# An antibody Fv against an HNH endonuclease

The binder covers a surface of the HNH endonuclease made mostly of loops, with an acidic strand alongside and several basic side chains among them. The binder is an antibody Fv with heavy and light variable domains, and residues are numbered sequentially along each chain.

Target sequence: MPPDVKFCYTCDSDEPHRPLTGKEKAWLKNRTGRRNVDEFLMCKAPSCRNVRTGFNKRPFDPVIRVPLPD

Starting design: VH: EVQLVQSGAEVKKPGASVKVSCKASGYTLTGSFIYWVRQAPGQGLEWIGEIDFENSETNFNEKFKSRATLTVDTSTSTAYLELSSLRSEDTAVYYCARPGSKDYWGQGTLVTVSS VL: DIQMTQSPSSLSASVGDRVTITCKASQNIDDELAWFQQKPGKAPKGLIYSANILASGVPSRFSGSGSGTDFTLTISSLQPEDFATYYCQQLDKKPLTFGQGTKVEIK

Structure prediction before any mutation:
Amino acid sequence: MPPDVKFCYTCDSDEPHRPLTGKEKAWLKNRTGRRNVDEFLMCKAPSCRNVRTGFNKRPFDPVIRVPLPD
Amino acid sequence: EVQLVQSGAEVKKPGASVKVSCKASGYTLTGSFIYWVRQAPGQGLEWIGEIDFENSETNFNEKFKSRATLTVDTSTSTAYLELSSLRSEDTAVYYCARPGSKDYWGQGTLVTVSS
Amino acid sequence: DIQMTQSPSSLSASVGDRVTITCKASQNIDDELAWFQQKPGKAPKGLIYSANILASGVPSRFSGSGSGTDFTLTISSLQPEDFATYYCQQLDKKPLTFGQGTKVEIK
Repeated sequence: MPPDVKFCYTCDSDEPHRPLTGKEKAWLKNRTGRRNVDEFLMCKAPSCRNVRTGFNKRPFDPVIRVPLPD
Repeated sequence: EVQLVQSGAEVKKPGASVKVSCKASGYTLTGSFIYWVRQAPGQGLEWIGEIDFENSETNFNEKFKSRATLTVDTSTSTAYLELSSLRSEDTAVYYCARPGSKDYWGQGTLVTVSS
Repeated sequence: DIQMTQSPSSLSASVGDRVTITCKASQNIDDELAWFQQKPGKAPKGLIYSANILASGVPSRFSGSGSGTDFTLTISSLQPEDFATYYCQQLDKKPLTFGQGTKVEIK
């Protein structure tokens, strides 16, 4: 099955997205203070990592990017 | 249409620095990371790092981190790579890119390091 | 660092042939893999990302498959314009390493 393709505001194009991992969710909770971050999807375009939800293509201002791990 | 246009070829001596520019023209590159990649003559591709236009956050290949500086000037839509303490092994074509579904690459900048 | 190993290093094939290039990661990278095409004297061109998603404007004869550590780029019917060097790149962890390249020559 292809990845979930959605519009990415920062790429200005439709891009594949994926759900956050448990570690990424923990990071996002800490960064934002939210109790639940399960709805967020990360853009999989190279060098992007922007986040959106199903309906909200720009949930954060300034945009939040998932850290690229070491 | 979007283009990434890089500065021209450079010839440098060992120990010098070089600064390569990468100007985005056409419709806006809002909030994108810009990749920097190099390719020595007859060799493969090597990722140097990337920089986010919005907040200047960077990710580096540790190999380059002590000598490479990535910056952006959002007013001119231009990204910069500065590489210091040049050695002959740094001779390469340097590319900027924004890969993705809409794939953008600069034309490359040859940097030659020779005594 | 995650090593990316491509096979073969080079190949020769005829127009119309099915060509398969493999890329093996030294550890699991899920589907965080891209493929690039580079012709002599030109910048690389993105073909595929997320292992199997074609970039815009890339001909449908190109396809990608795989996940984990083993990945494949397939050209279903080789064309004269497909003479190039092909690179895979992992996008899972820094540094975002490339494979060493596969040179495809047309007979």

All structures and binding outcomes here are computed, and none is measured. Each design is made from, and compared with, the best one so far, called the incumbent.

## The surface at Ser47, Lys44 and Thr10

Heavy Glu50, in CDR-H2, hydrogen-bonds to the target's Ser47. Is heavy E50Q predicted to be a gain, a loss or a wash?

A large gain, and this design becomes the incumbent. Gln50 keeps the hydrogen bond while shedding the charge. Heavy Glu54 and Arg98 now rest against the target's Val63 and Cys11, while contacts with its Thr10 and Pro3 fade. These shifts do not clearly explain so large an effect.

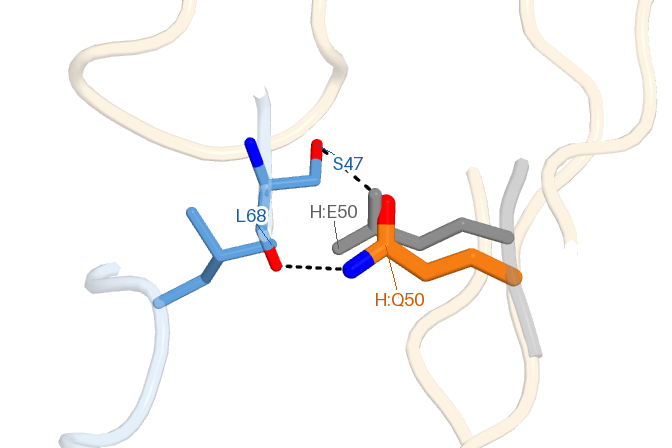
Heavy E50Q near the target's Ser47 and Leu68, with the old side chain gray, the new one orange and target residues blue. Throughout, dashed lines are the polar contacts of just the one model drawn; the description keeps to bonds found in a majority of the models.

Light Glu32, in CDR-L1, forms a salt bridge with the target's Lys44. What happens to predicted affinity with light E32D?

It holds steady, and the incumbent stays. Aspartate makes the same salt bridge, so the flexible lysine can probably reach an acid of either length.

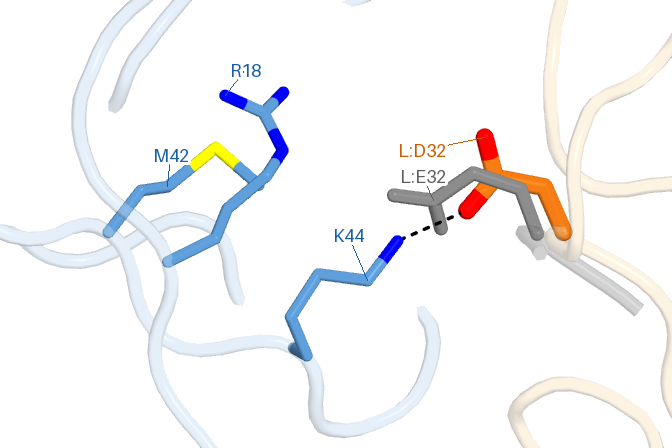
Light E32D beside the target's Arg18, Met42 and Lys44.

Heavy Ser32, in CDR-H1, only grazes the target's Thr10 and Arg65. Is heavy S32R a predicted upgrade?

No, a downgrade, and it is dropped. The arginine lies against the target's Thr10 and Cys11, but heavy Arg98 loses both its packing and its backbone hydrogen bond with Cys11. The long newcomer seems to displace a neighbor that is already useful.

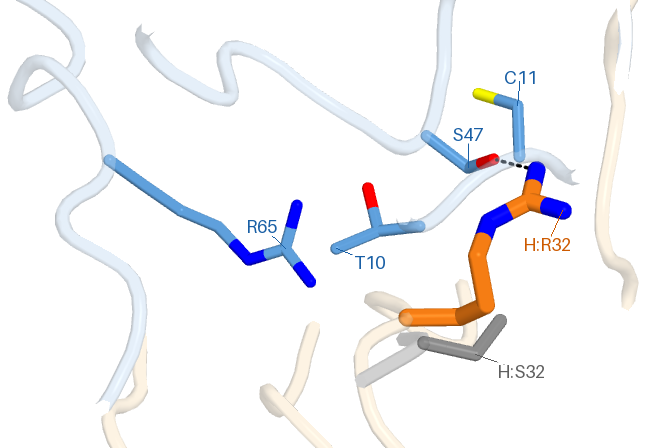
Heavy S32R with the target's Thr10, Cys11, Ser47 and Arg65.

## The acidic strand and other charged patches

Heavy Ser101, in CDR-H3, hydrogen-bonds to the target's Glu15, and light Glu32 still pairs with its Lys44. Do heavy S101R and light E32Y together improve predicted binding?

Yes, and both enter the incumbent. Arg101 forms a salt bridge with Glu15 and a hydrogen bond to the backbone of the target's Asp14, while heavy Lys102 gains a salt bridge with its Asp12. Tyr32 trades its salt bridge for packing on Lys44 and a hydrogen bond to the target's Arg18. Positive charge plausibly suits the acidic strand, and a ring can lie along a lysine's hydrocarbon stem, but this design cannot divide the credit.

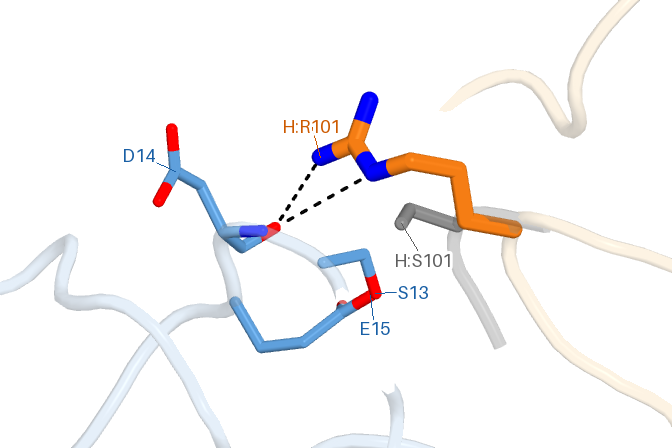
Heavy S101R beside the target's Ser13, Asp14 and Glu15.

Heavy Pro99, in CDR-H3, makes only glancing contact with the target's Pro46. Would heavy P99I make modelled binding better or worse?

Neither, so proline stays. Isoleucine does pack against Pro46, but the added nonpolar contact apparently brings no net benefit.

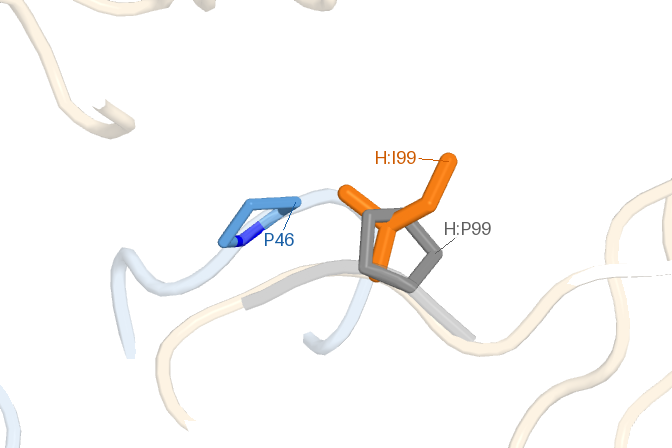
Heavy P99I next to the target's Pro46.

Heavy Asp52, in CDR-H2, packs and forms a salt bridge with the target's Arg65, while heavy Arg101 holds its Asp14 and Glu15. Are heavy D52F and R101T together a predicted gain, loss or wash?

A loss, and the pair is discarded. Phe52 still lies against Arg65, whose salt bridge passes to heavy Glu54. Thr101 keeps only a hydrogen bond to Glu15. A weaker hold on the acidic strand may be the cost, though this comparison alone cannot separate the changes.

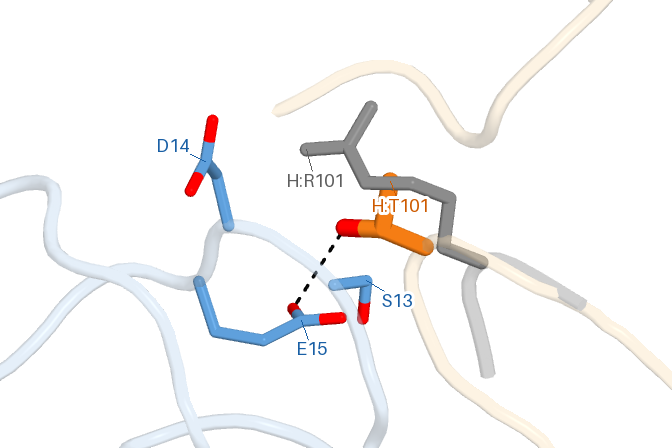
Heavy R101T beside the target's Ser13, Asp14 and Glu15.

Heavy Glu57, in CDR-H2, makes a salt bridge with Arg31 on a target helix. How does predicted affinity respond to heavy E57D?

It stays level, and the incumbent stands. The shorter aspartate has no lasting contact with the target, which suggests that this salt bridge contributes little.

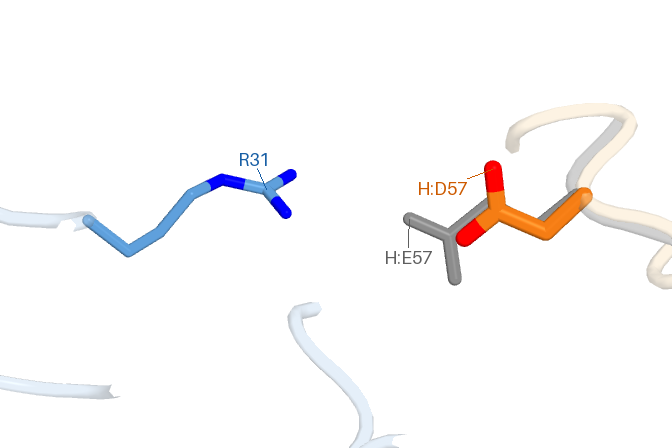
Heavy E57D near the target's Arg31.

Light Tyr49, a framework residue, hydrogen-bonds to the target's Glu15 and packs against both Glu15 and Pro46. Is light Y49F an upgrade in the prediction?

No, it is a step down, and tyrosine stays. Phenylalanine keeps the Pro46 contact but loses Glu15, and heavy Arg101 loses its salt bridge to that residue too. Contacts gained elsewhere do not compensate. The hydroxyl probably holds Glu15 where both chains can engage it.

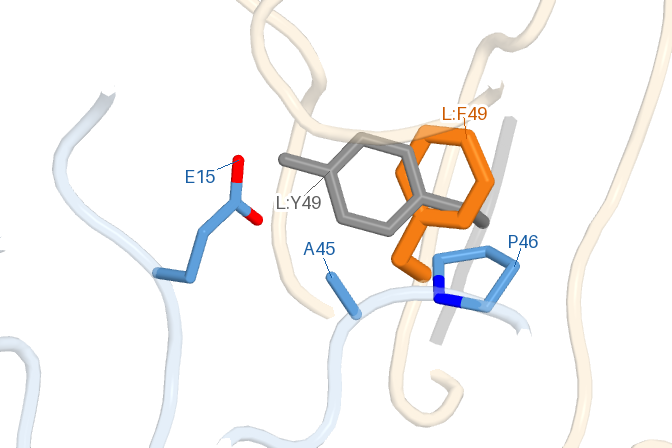
Light Y49F with the target's Glu15, Ala45 and Pro46.

## Around Pro46 and Ser47

Heavy Asp52 still lies against the target's Arg65 and pairs with its charge. Does heavy D52Y, on its own, improve predicted binding?

Yes, and this design is the new incumbent. Tyr52 packs on Arg65 and hydrogen-bonds to the backbone of the target's Ser47. Heavy Glu54 switches its salt bridge from the target's Arg58 to Arg65 and no longer sits close to the like-charged Asp61. The likely benefit is an aromatic face against the arginine, with a neighboring acid taking over the charge pairing.

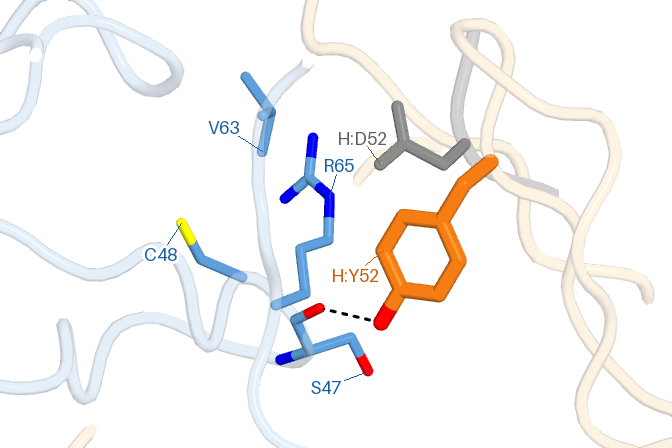
Heavy D52Y among the target's Ser47, Cys48, Val63 and Arg65.

Heavy Gln50 hydrogen-bonds to the target's Ser47, and light Ile53, in CDR-L2, rests on its Pro16. Would heavy Q50E with light I53V be expected to bind better or worse?

Neither, and the incumbent keeps both residues. Glu50 preserves the hydrogen bond, while the smaller Val53 scarcely reaches Pro16. Undoing the earlier large gain might have been costly, so glutamine's advantage may depend on its surroundings, or the valine may offset its loss. The contacts do not settle this.

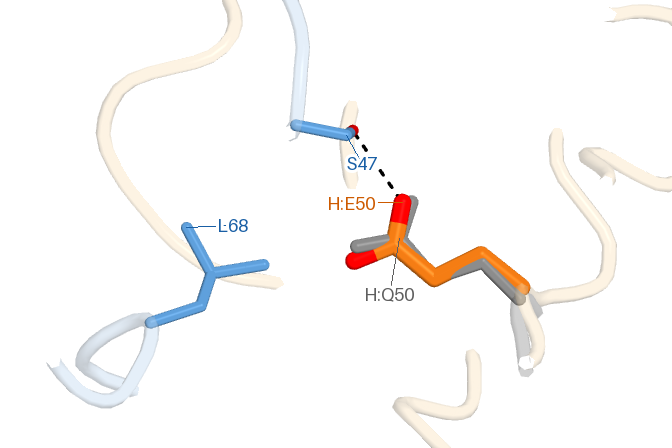
Heavy Q50E near the target's Ser47 and Leu68.

Light Leu91, in CDR-L3, sits against the target's Pro46. Does light L91V compute as a gain, a loss or a wash?

A wash, so leucine remains. Valine also reaches Pro46, suggesting that either branched nonpolar side chain can serve here.

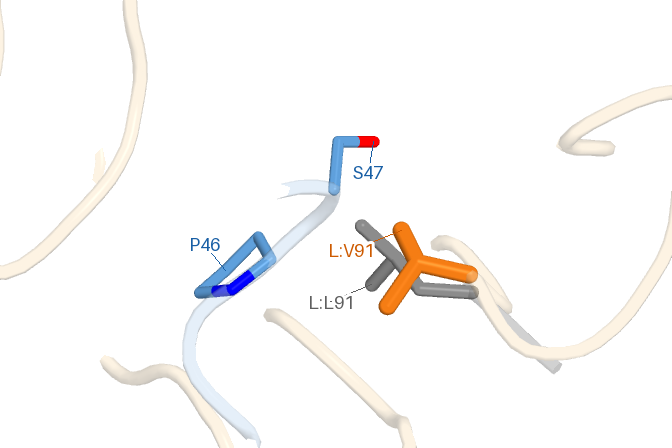
Light L91V beside the target's Pro46 and Ser47.

Heavy Gly100, in CDR-H3, just brushes the target's Pro46. What does heavy G100D do to predicted affinity?

Affinity falls, and the change is dropped. Aspartate presses against Pro46, and light Tyr49 loses contact with the target's Ala45. A charged group probably fits poorly against the nonpolar ring, and the loop may also need glycine's flexibility.

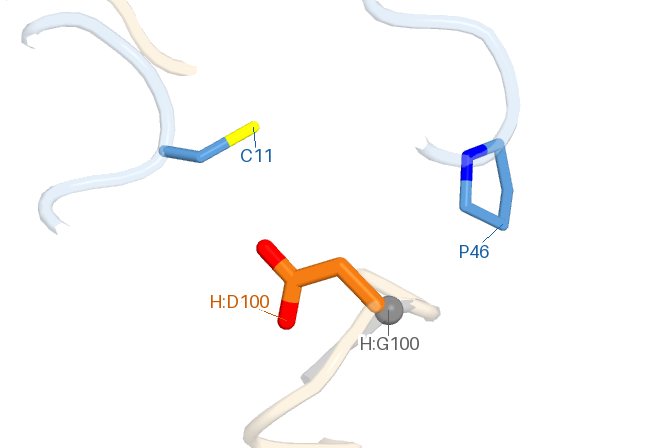
Heavy G100D with the target's Cys11 and Pro46.

Heavy Phe33, in CDR-H1, packs against the target's Ser47. Is heavy F33V a predicted upgrade?

No, more of a sidegrade, and it is not kept. Valine still meets Ser47, and heavy Pro99 now settles against the target's Pro46. A large ring seems unnecessary for this contact.

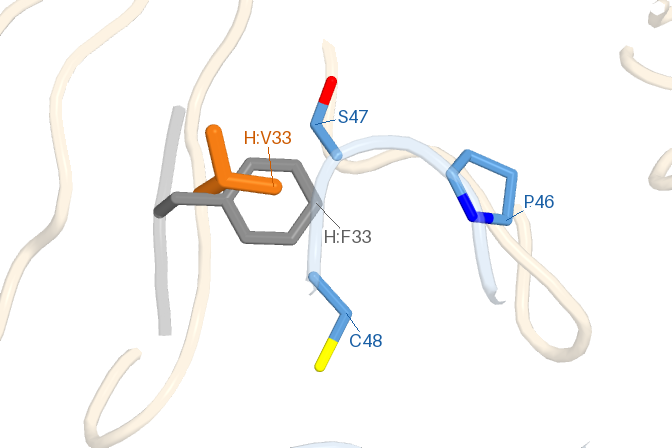
Heavy F33V beside the target's Pro46, Ser47 and Cys48.

Heavy Tyr52 lies on the target's Arg65 and hydrogen-bonds to its Ser47 backbone. Does heavy Y52F improve modelled binding?

No, it is roughly neutral, and tyrosine stays. Phenylalanine loses the hydrogen bond but keeps the packing, so the ring probably matters more than the hydroxyl. This design also differs from the earlier D52F and R101T design only at heavy position 101, which points to R101T as the source of that predicted loss.

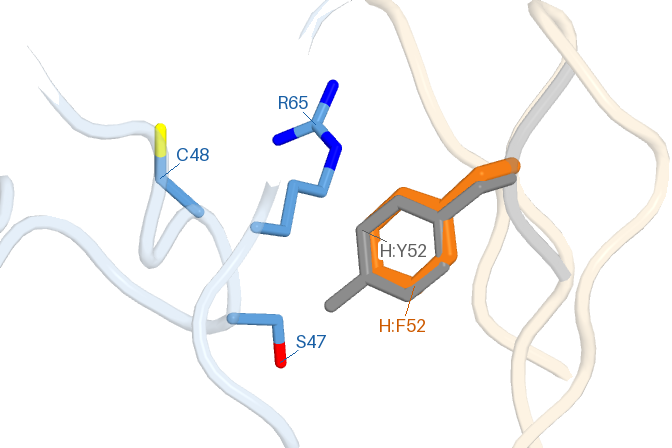
Heavy Y52F with the target's Ser47, Cys48 and Arg65.

## The C-terminal tail and the Lys44–Ser47 loop

Light Leu96, in CDR-L3, packs against the target's Leu68. Would light L96F make predicted binding better or worse?

Much worse, and leucine is retained. Phenylalanine still touches Leu68, but light Lys93 loses the target's Pro69 and Asp70, and light Lys94 loses its backbone hydrogen bond with Pro69. The bulkier ring probably pushes the target's tail away from CDR-L3.

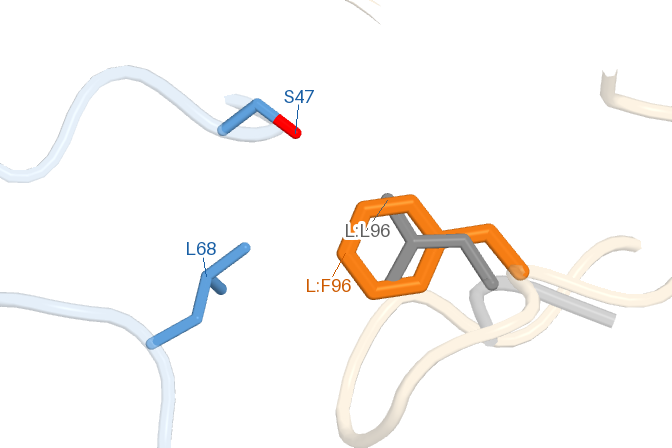
Light L96F near the target's Ser47 and Leu68.

Heavy Phe33 still rests on the target's Ser47. Is heavy F33L a gain, a loss or a wash in the prediction?

A wash, leaving the incumbent in place. Leucine keeps the Ser47 contact and heavy Pro99 gains one with the target's Pro46, although heavy Lys102 lets go of its Asp12 and light Lys93 of its Pro69. As with valine, a smaller nonpolar side chain appears sufficient.

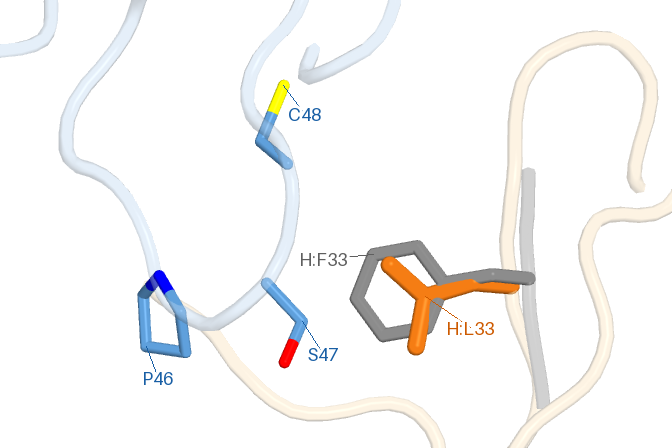
Heavy F33L beside the target's Pro46, Ser47 and Cys48.

Light Asp31, in CDR-L1, forms a salt bridge with the target's Lys44. Where does predicted affinity go with light D31S?

It holds steady, and aspartate stays. Serine hydrogen-bonds to Lys44 instead, so a neutral polar partner seems adequate.

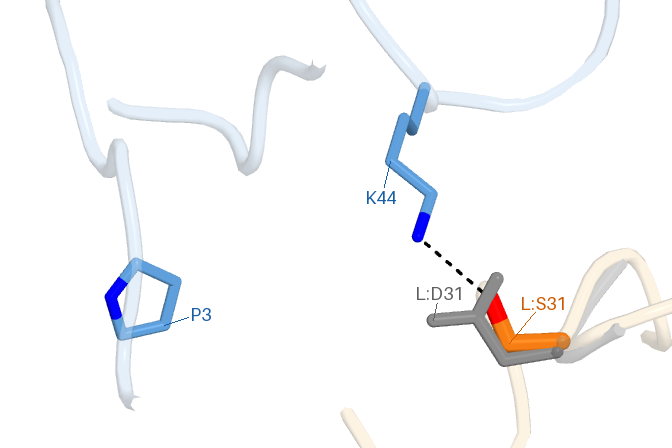
Light D31S near the target's Pro3 and Lys44.

## The whole interface

The best design carries heavy E50Q, D52Y and S101R with light E32Y. It is predicted to bind far better than the start, and its modelled interface is a confident one.

Final design: VH: EVQLVQSGAEVKKPGASVKVSCKASGYTLTGSFIYWVRQAPGQGLEWIGQIYFENSETNFNEKFKSRATLTVDTSTSTAYLELSSLRSEDTAVYYCARPGRKDYWGQGTLVTVSS VL: DIQMTQSPSSLSASVGDRVTITCKASQNIDDYLAWFQQKPGKAPKGLIYSANILASGVPSRFSGSGSGTDFTLTISSLQPEDFATYYCQQLDKKPLTFGQGTKVEIK

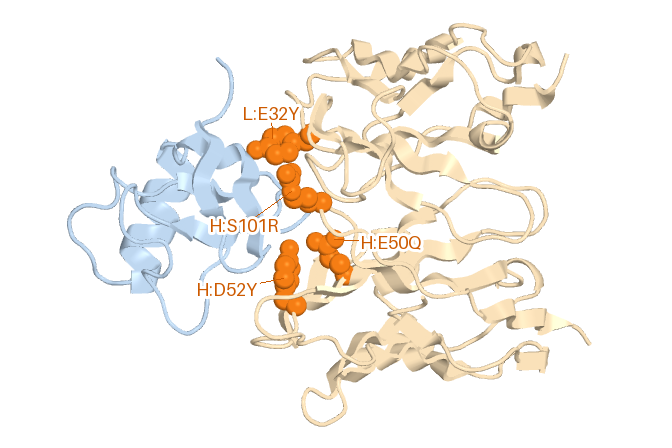
The final complex, with the target pale blue, the binder pale orange and side chains that differ from the start shown as orange spheres.

What does this target want from a binder? Around its Ser47 and Arg65, the predictions favor an aromatic ring at heavy 52, with heavy Glu54 supplying the acid. They favor glutamine at heavy 50, though that advantage may depend on context. Along the acidic strand they favor the hydroxyl of light Tyr49 and arginine over threonine at heavy 101, even though Arg101 is not among the final model's steady contacts. Light Tyr32 suits Lys44 and Arg18, but its separate contribution is unknown. At Leu68, leucine at light 96 appears to let light Lys93 and Lys94 hold the target's tail.

Heavy 33 and 99 and light 91 tolerate the nonpolar alternatives tried, and the salt bridges from heavy 57 and light 31 look dispensable. The predictions argue against arginine at heavy 32, aspartate at heavy 100, phenylalanine at light 49 and, most strongly, phenylalanine at light 96. Each of these touches the target but costs a neighboring residue its contacts.